# Mutating an antibody Fv against a Sodalis DUF1488 protein

The target is a DUF1488 domain-containing protein from Sodalis, possibly just one domain of it. The site, made of loops, strands and helices, faces both chains of an antibody Fv.

Target sequence: MNQAIHFPDLEQWDAERQSVCFPALVGGMRAECQVSAGWLYSRFSSAAAESHPLALFRQHRLDVEDAMESLIAQGMDIDGRYCLS

Starting Fv: VH: EVQLLESGGGLVQPGGSLRLSCAASGFTFDTLISSWVRQAPGKGLEWVSSIIEVLGSTYYADSVKGRFTISRDNSKNTLYLQMNSLRAEDTAVYYCARRILDFSGGGLITVVWGQGTTVTVSS VL: QAVLTQPASLSASPGASASLTCTLRSGINVGGKRIYWYQQKPGSPPQYLLRYASDSKKQQGSGVPSRFSGSKDASANAGILLISGLQSEDEADYYCMIERSGGLVFGGGTKLTVL

Computed backbone of the complex, before any changes:
Amino acid sequence: MNQAIHFPDLEQWDAERQSVCFPALVGGMRAECQVSAGWLYSRFSSAAAESHPLALFRQHRLDVEDAMESLIAQGMDIDGRYCLS
Amino acid sequence: EVQLLESGGGLVQPGGSLRLSCAASGFTFDTLISSWVRQAPGKGLEWVSSIIEVLGSTYYADSVKGRFTISRDNSKNTLYLQMNSLRAEDTAVYYCARRILDFSGGGLITVVWGQGTTVTVSS
Amino acid sequence: QAVLTQPASLSASPGASASLTCTLRSGINVGGKRIYWYQQKPGSPPQYLLRYASDSKKQQGSGVPSRFSGSKDASANAGILLISGLQSEDEADYYCMIERSGGLVFGGGTKLTVL
Repeated sequence: MNQAIHFPDLEQWDAERQSVCFPALVGGMRAECQVSAGWLYSRFSSAAAESHPLALFRQHRLDVEDAMESLIAQGMDIDGRYCLS
Repeated sequence: EVQLLESGGGLVQPGGSLRLSCAASGFTFDTLISSWVRQAPGKGLEWVSSIIEVLGSTYYADSVKGRFTISRDNSKNTLYLQMNSLRAEDTAVYYCARRILDFSGGGLITVVWGQGTTVTVSS
Repeated sequence: QAVLTQPASLSASPGASASLTCTLRSGINVGGKRIYWYQQKPGSPPQYLLRYASDSKKQQGSGVPSRFSGSKDASANAGILLISGLQSEDEADYYCMIERSGGLVFGGGTKLTVL
């Protein structure tokens, strides 16, 4: 069964959270997603600290979305926010 | 089956206004993102505006910012495009296109297009 | 430079295959984009064919024959629509599309002629 999750291209860098924040549309309902800079660097860094986390997210978006879909499928939110960190 | 029908097109002078409507009908779907896309005679598809339904956020092509407004009615069955300060280059067939969640297809996200409504801006 | 570039025209014989490319501008990585494909016949609205992000994240439009398929060529930074077993009714304009910054971006379209 295919899950009805869509990720609009509305990512933003959140300096306070040190995370890329983006929405998901889950069965027509809004969910908030975030992925920390640390998580991105640990998985996708090809040139040490020179890539901005937002650029790294955009390059590897589909892999981040895969991980986020797993969290959403398992209901592992904190107050409606799904976090990779 | 989801169907979209645009209306409100017509002939208008430069500087004039028109309001386009797009009515959705059918069963077992939710609209996720609604868009207006236009096609000038003999030309390709050009995005005009979108609204992300659950977020309520709206987005516009640079060529129409400040002149066009996308909106919807309270039922969310009807999408509107208010077009002000029309120019000759706005002449096109205007389509509504929606990314929907189709429950009859096992909950798959798909795209549905309307039949289009023609706007002609001519002096 | 256009955000999405498609060849203006392409010809192929009945029964052959056509490979329609949709090249993203330098600075936009195809690896992070979902590529939508639409078919448009003269006098008709566009029709949704399919979308492709990866082999595990793809979706065929309802009623779209399996001879239509999507892929990506990462080295060319391009999405690809493959139409195999070409039939005369496949003669049409084909558009690619991506989402960007809350909006949509279309390619210029490819006119496919089936000789």

Target loop residues A4 to D9 lie beside a largely hydrophobic patch that includes L10, P23, L25 and M29, while a helical region supplies the acidic E65, D66 and E69. Binder residues are marked heavy or light and numbered sequentially along each chain.

All structures and binding effects here are computed, not measured. Each variant is built on and compared with the reference, the best design so far, which is initially the starting Fv.

## Light G to D at position 31

This mutation makes predicted binding weaker. Light G31 grazes target Q59 and L62, and the aspartate variant has no reliable pose. The loop may need glycine's flexibility or small size. The reference stays.

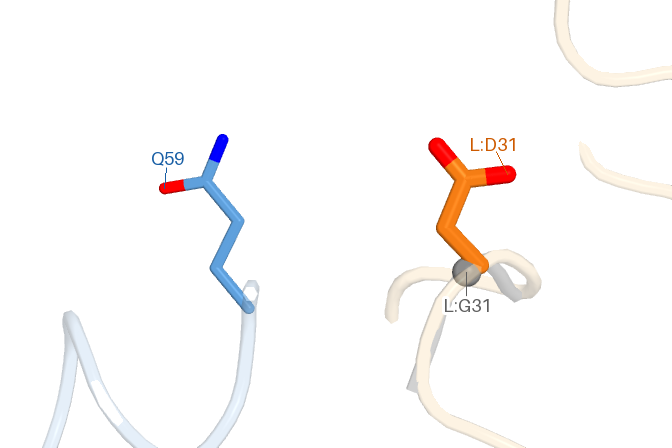
Light G to D at position 31 near target Q59, with the old residue gray, the new one orange and the target blue. Only one of the repeated predictions is pictured each time, with dashes for its possible hydrogen bonds; the discussion ignores those that don't recur across predictions.

## Heavy L to A at position 55

Alanine here should make binding much weaker. Heavy L55 rests against target P23 and R30, and the variant cannot be placed with confidence. A methyl group is probably too short to cover that surface, so leucine stays.

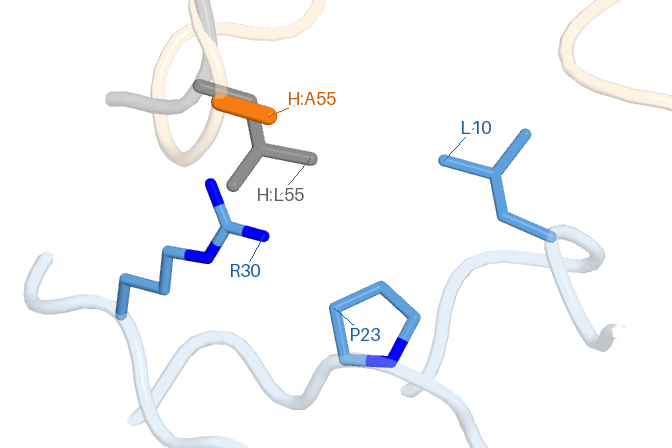
Heavy L to A at position 55, overlaid on the reference pose, with target L10, P23 and R30.

## Light A to Y at position 53

Predicted affinity is far lower than the reference's. Light A53 sits against target L62, where a phenol ring may not fit, though no dependable pose confirms a clash. Alanine is kept.

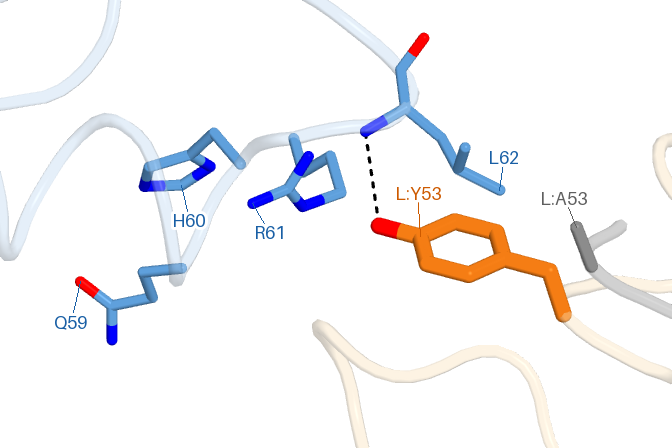
Light A to Y at position 53, with target Q59 through L62.

## Light Y to V at position 36

Valine makes modelled binding much weaker and is dropped. Light Y36 only brushes target H6, which hardly explains so large a loss, and the variant's placement is uncertain. The ring may support neighbouring binder loops.

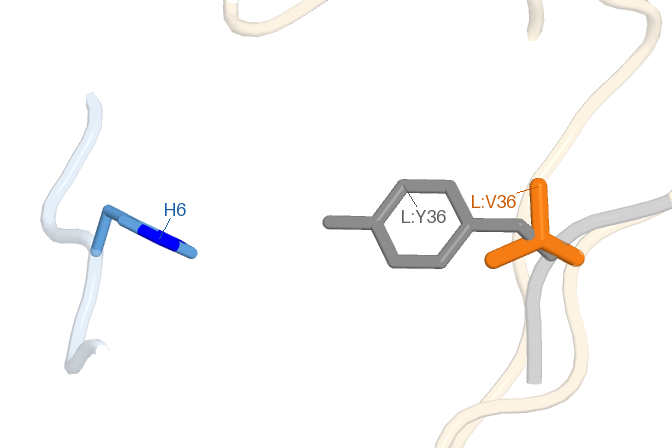
Light Y to V at position 36, with target H6.

## Light K to F at position 57

Introducing phenylalanine should weaken binding greatly. Light K57 forms salt bridges with target D66 and E69, whereas the variant finds no convincing pose. A neutral ring cannot pair with these acids, which likely explains the loss. Lysine stays.

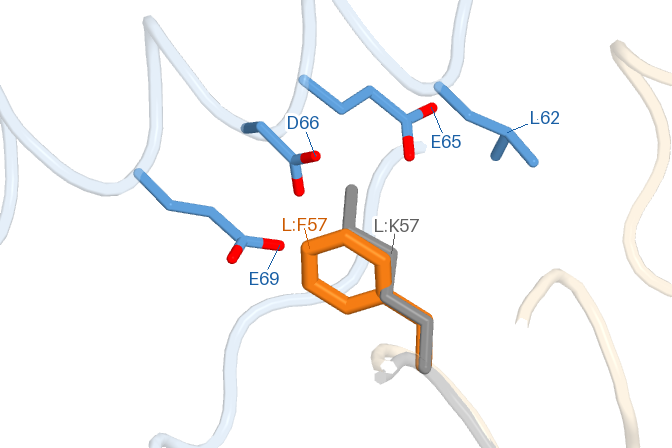
Light K to F at position 57, overlaid on the reference pose, with target L62, E65, D66 and E69.

## Light E to N at position 99

Computed affinity falls far below the reference's. Light E99 hydrogen-bonds to target H6 but also lies near the like-charged target D9. Asparagine removes that charge yet may be too short to reach the histidine; its own contacts are unresolved. Glutamate is kept.

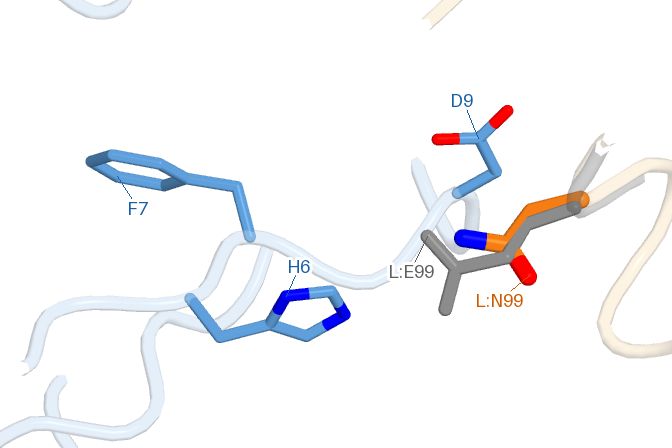
Light E to N at position 99, overlaid on the reference pose, with target H6, F7 and D9.

## Light G to H at position 102

Histidine makes predicted binding much weaker and is discarded. Light G102 skims target D9 and L10. The variant gives no trustworthy complex, perhaps because a ring crowds this part of CDR-L3.

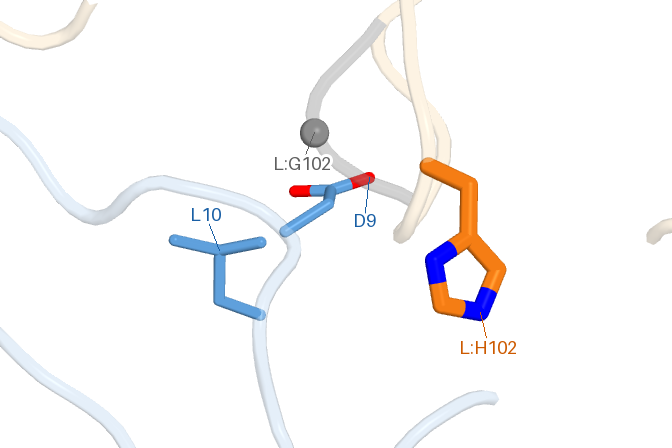
Light G to H at position 102, overlaid on the reference pose, with target D9 and L10.

## Light G to L at position 102

Leucine should also loosen binding greatly. Glycine's faint contact with target D9 and L10 again gives way to an uncertain pose. Polar and hydrophobic replacements both lose, suggesting a limit on space or backbone shape. Glycine stays.

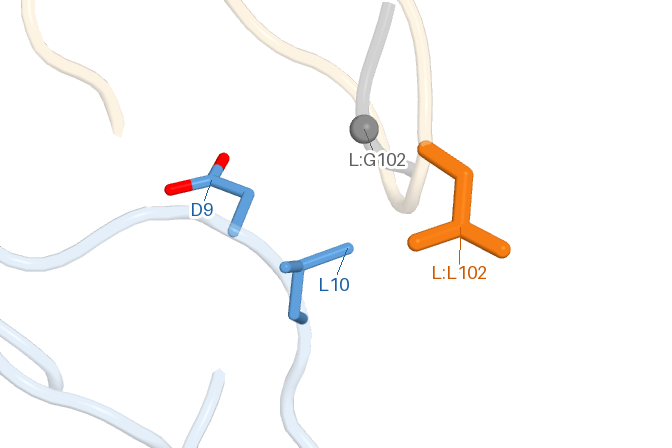
Light G to L at position 102, overlaid on the reference pose, with target D9 and L10.

## Heavy L to I at position 108, light K to G at position 57 and light R to H at position 100

This variant's expected affinity is far lower, and none of its mutations is kept. In the reference, heavy L108 has no consistent target contact, light K57 pairs with target D66 and E69, and light R100 grazes target D9. Losing the salt bridges plausibly hurts, but without a reliable pose the combined mutations are hard to disentangle.

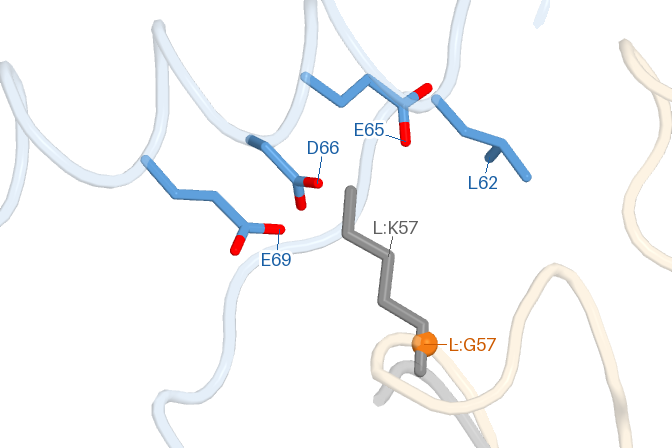
Light K to G at position 57, overlaid on the reference pose, with target L62, E65, D66 and E69.

## Heavy I to R at position 52

Arginine makes computed binding much weaker. Heavy I52 nestles against target P8 and L25, and the variant has no well-defined placement. A long, charged side chain probably suits this nonpolar spot poorly. Isoleucine remains.

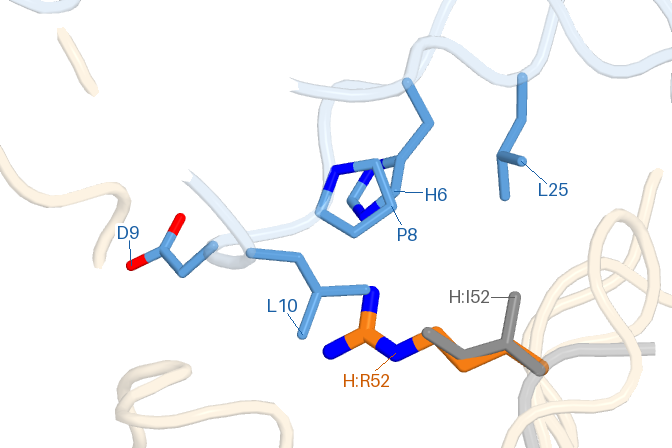
Heavy I to R at position 52, overlaid on the reference pose, with target residues including P8 and L25.

## Light R to H at position 100

On its own, this mutation should weaken binding greatly. Light R100 has only marginal contact with target D9, and the histidine cannot be placed confidently. Arginine may offset nearby negative charge or shape the loop. This mutation alone could account for the earlier triple variant's loss. Arginine is kept.

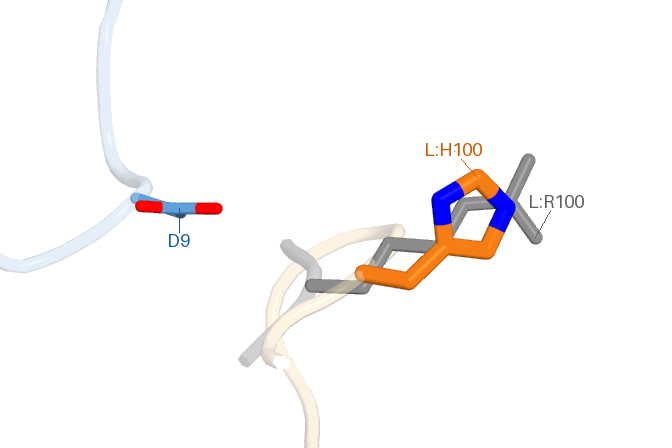
Light R to H at position 100, overlaid on the reference pose, with target D9.

## Light Y to L at position 36

Modelled affinity is far lower than the reference's. Light Y36 has only a glancing contact with target H6, and the leucine variant's pose is too uncertain to explain the loss. Neither valine nor leucine stands in for tyrosine, which suggests that its ring or hydroxyl matters beyond simple hydrophobicity. The starting Fv remains the reference.

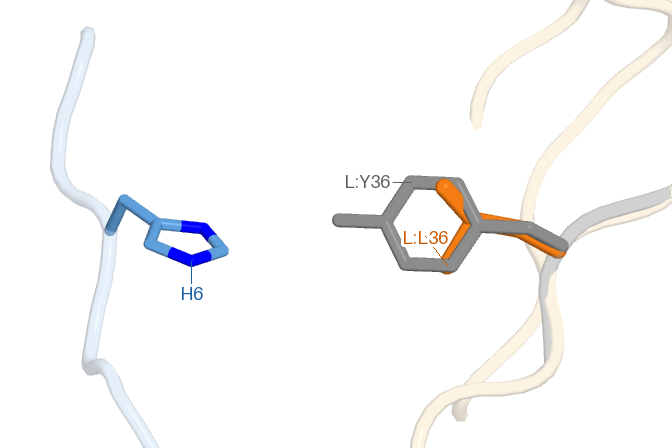
Light Y to L at position 36, overlaid on the reference pose, with target H6.

## Light G to A at position 32

Predicted affinity is far higher, and this variant becomes the reference. Like the glycine, light A32 only brushes target R58, Q59, R61 and L62. Elsewhere, light N29 gains a hydrogen bond to the backbone of target Q59, while light A53 loses its packing against target L62. Alanine restricts backbone motion, so it may steady CDR-L1 in a shape that fits the helix.

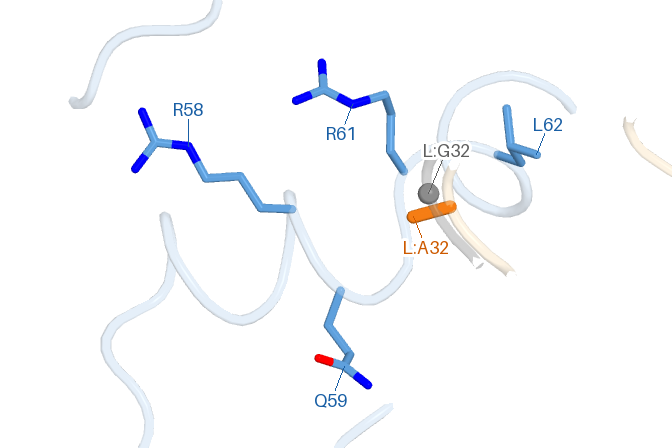
Light G to A at position 32, with target R58, Q59, R61 and L62.

## Heavy V to A at position 54

Alanine makes modelled binding stronger and joins light A32 in the reference. Both the old and new side chains lie against target M29 and R30, so the contacts do not explain the gain. The smaller residue may let CDR-H2 settle more comfortably.

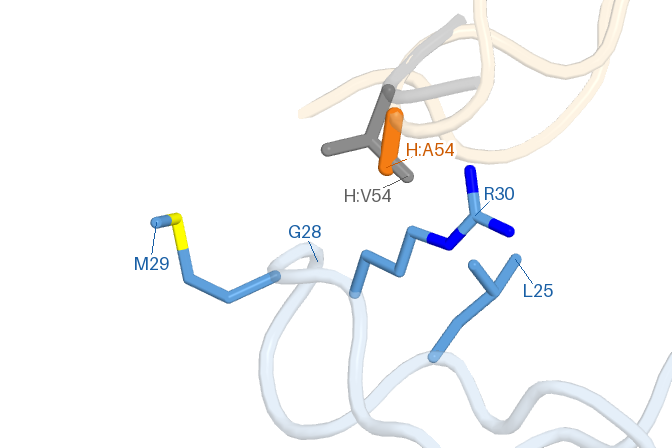
Heavy V to A at position 54, with target L25, G28, M29 and R30.

## Heavy L to N at position 101

Asparagine here should make binding weaker. Heavy L101 leans on target G27 in the reference, whereas asparagine meets target A4. Heavy L32 gains packing against target L25, but light E99 again comes close to the like-charged target D9. That repulsion, or a polar amide in a nonpolar contact, may outweigh the new packing. Leucine stays.

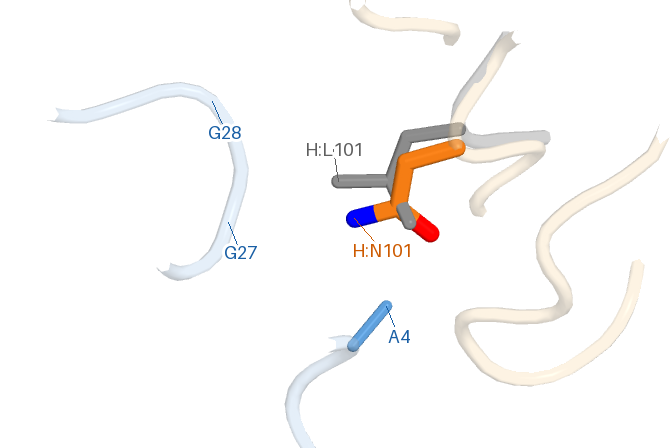
Heavy L to N at position 101, with target A4, G27 and G28.

## Heavy A to H at position 54, L to M at position 55 and Y to F at position 59

Computed affinity is far lower, and the reference is unchanged. Beforehand, heavy A54 contacts target M29 and R30, heavy L55 covers target P23, L25 and R30, and heavy Y59 rests on target L10. The variant has no dependable pose. Crowding by histidine would fit alanine's advantage over valine, but no single mutation can be blamed.

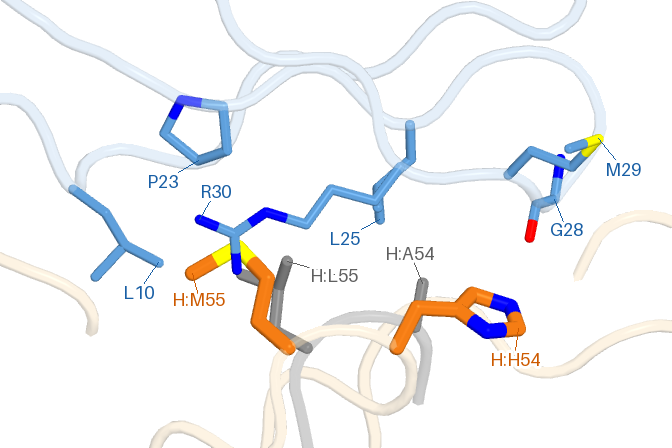
Heavy L to M at position 55 and A to H at position 54, with target residues including P23, L25, M29 and R30.

## Heavy D to I at position 30, R to M at position 99 and G to F at position 107

Together these mutations make predicted binding stronger, and all are kept. Heavy M99 packs against target H6, which the arginine only grazes. Heavy I30 skims target G27 and G28, where aspartate just reaches G27, and heavy F107 stays as marginal to target A4 as the glycine.

Heavy L101 also regains packing against target A4, and light S101 gains backbone hydrogen bonding with target D9. Neutral methionine may be a better neighbour for the histidine ring, but the credit belongs to the set.

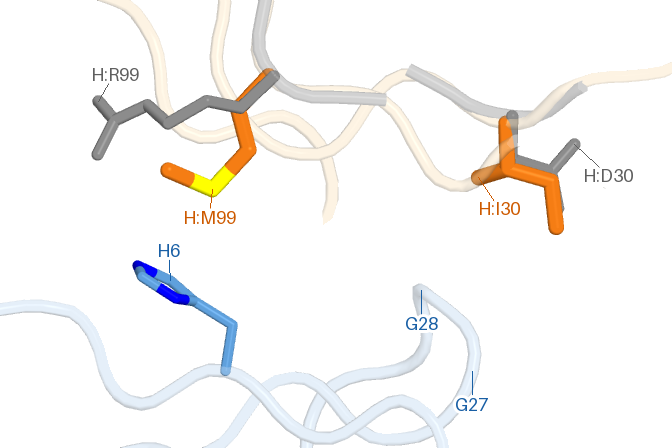
Heavy D to I at position 30 and R to M at position 99, with target H6, G27 and G28.

## The resulting Fv

The best design combines light A32 with heavy I30, A54, M99 and F107. Its predicted binding is far stronger than the starting Fv's, and its interface is confidently modelled.

Final Fv: VH: EVQLLESGGGLVQPGGSLRLSCAASGFTFITLISSWVRQAPGKGLEWVSSIIEALGSTYYADSVKGRFTISRDNSKNTLYLQMNSLRAEDTAVYYCARMILDFSGGFLITVVWGQGTTVTVSS VL: QAVLTQPASLSASPGASASLTCTLRSGINVGAKRIYWYQQKPGSPPQYLLRYASDSKKQQGSGVPSRFSGSKDASANAGILLISGLQSEDEADYYCMIERSGGLVFGGGTKLTVL

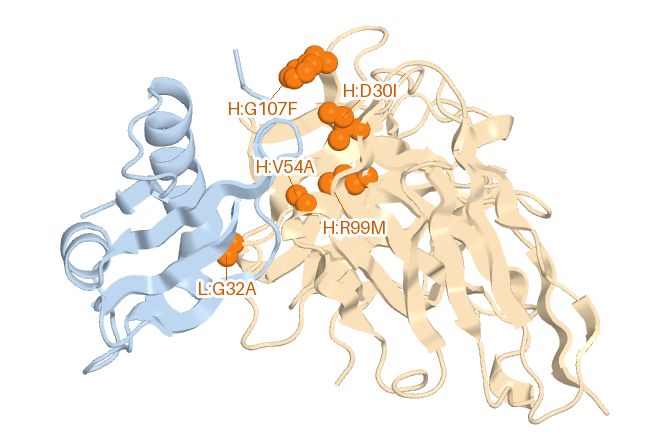
The final complex, with the target pale blue, the binder pale orange and side chains that differ from the start as orange spheres.

## What this target wants from a binder

On the heavy chain, the predictions favor hydrophobic packing: I52 against target P8 and L25, L55 against target P23 and R30, Y59 against target L10, and L101 and I109 against target A4. A small alanine suits heavy position 54. Heavy M99, on target H6, is favored as part of a set with heavy I30 and F107.

On the light chain, they favor polar partners: K33 for target D9, R34 for target E65 and the F7 backbone, K57 for target E69, and E99 for target H6. Light N29 and S101 add hydrogen bonds, and alanine is strongly preferred to glycine at light position 32.

The predictions argue against bulk at light positions 53 and 102, aspartate at light 31, and removing the charge at light 57. They also disfavor shortening heavy L55 or putting charged or polar groups at heavy 52 and 101. Light Y36 and R100 are worth keeping despite their faint contacts, since a residue can matter without pressing on the target.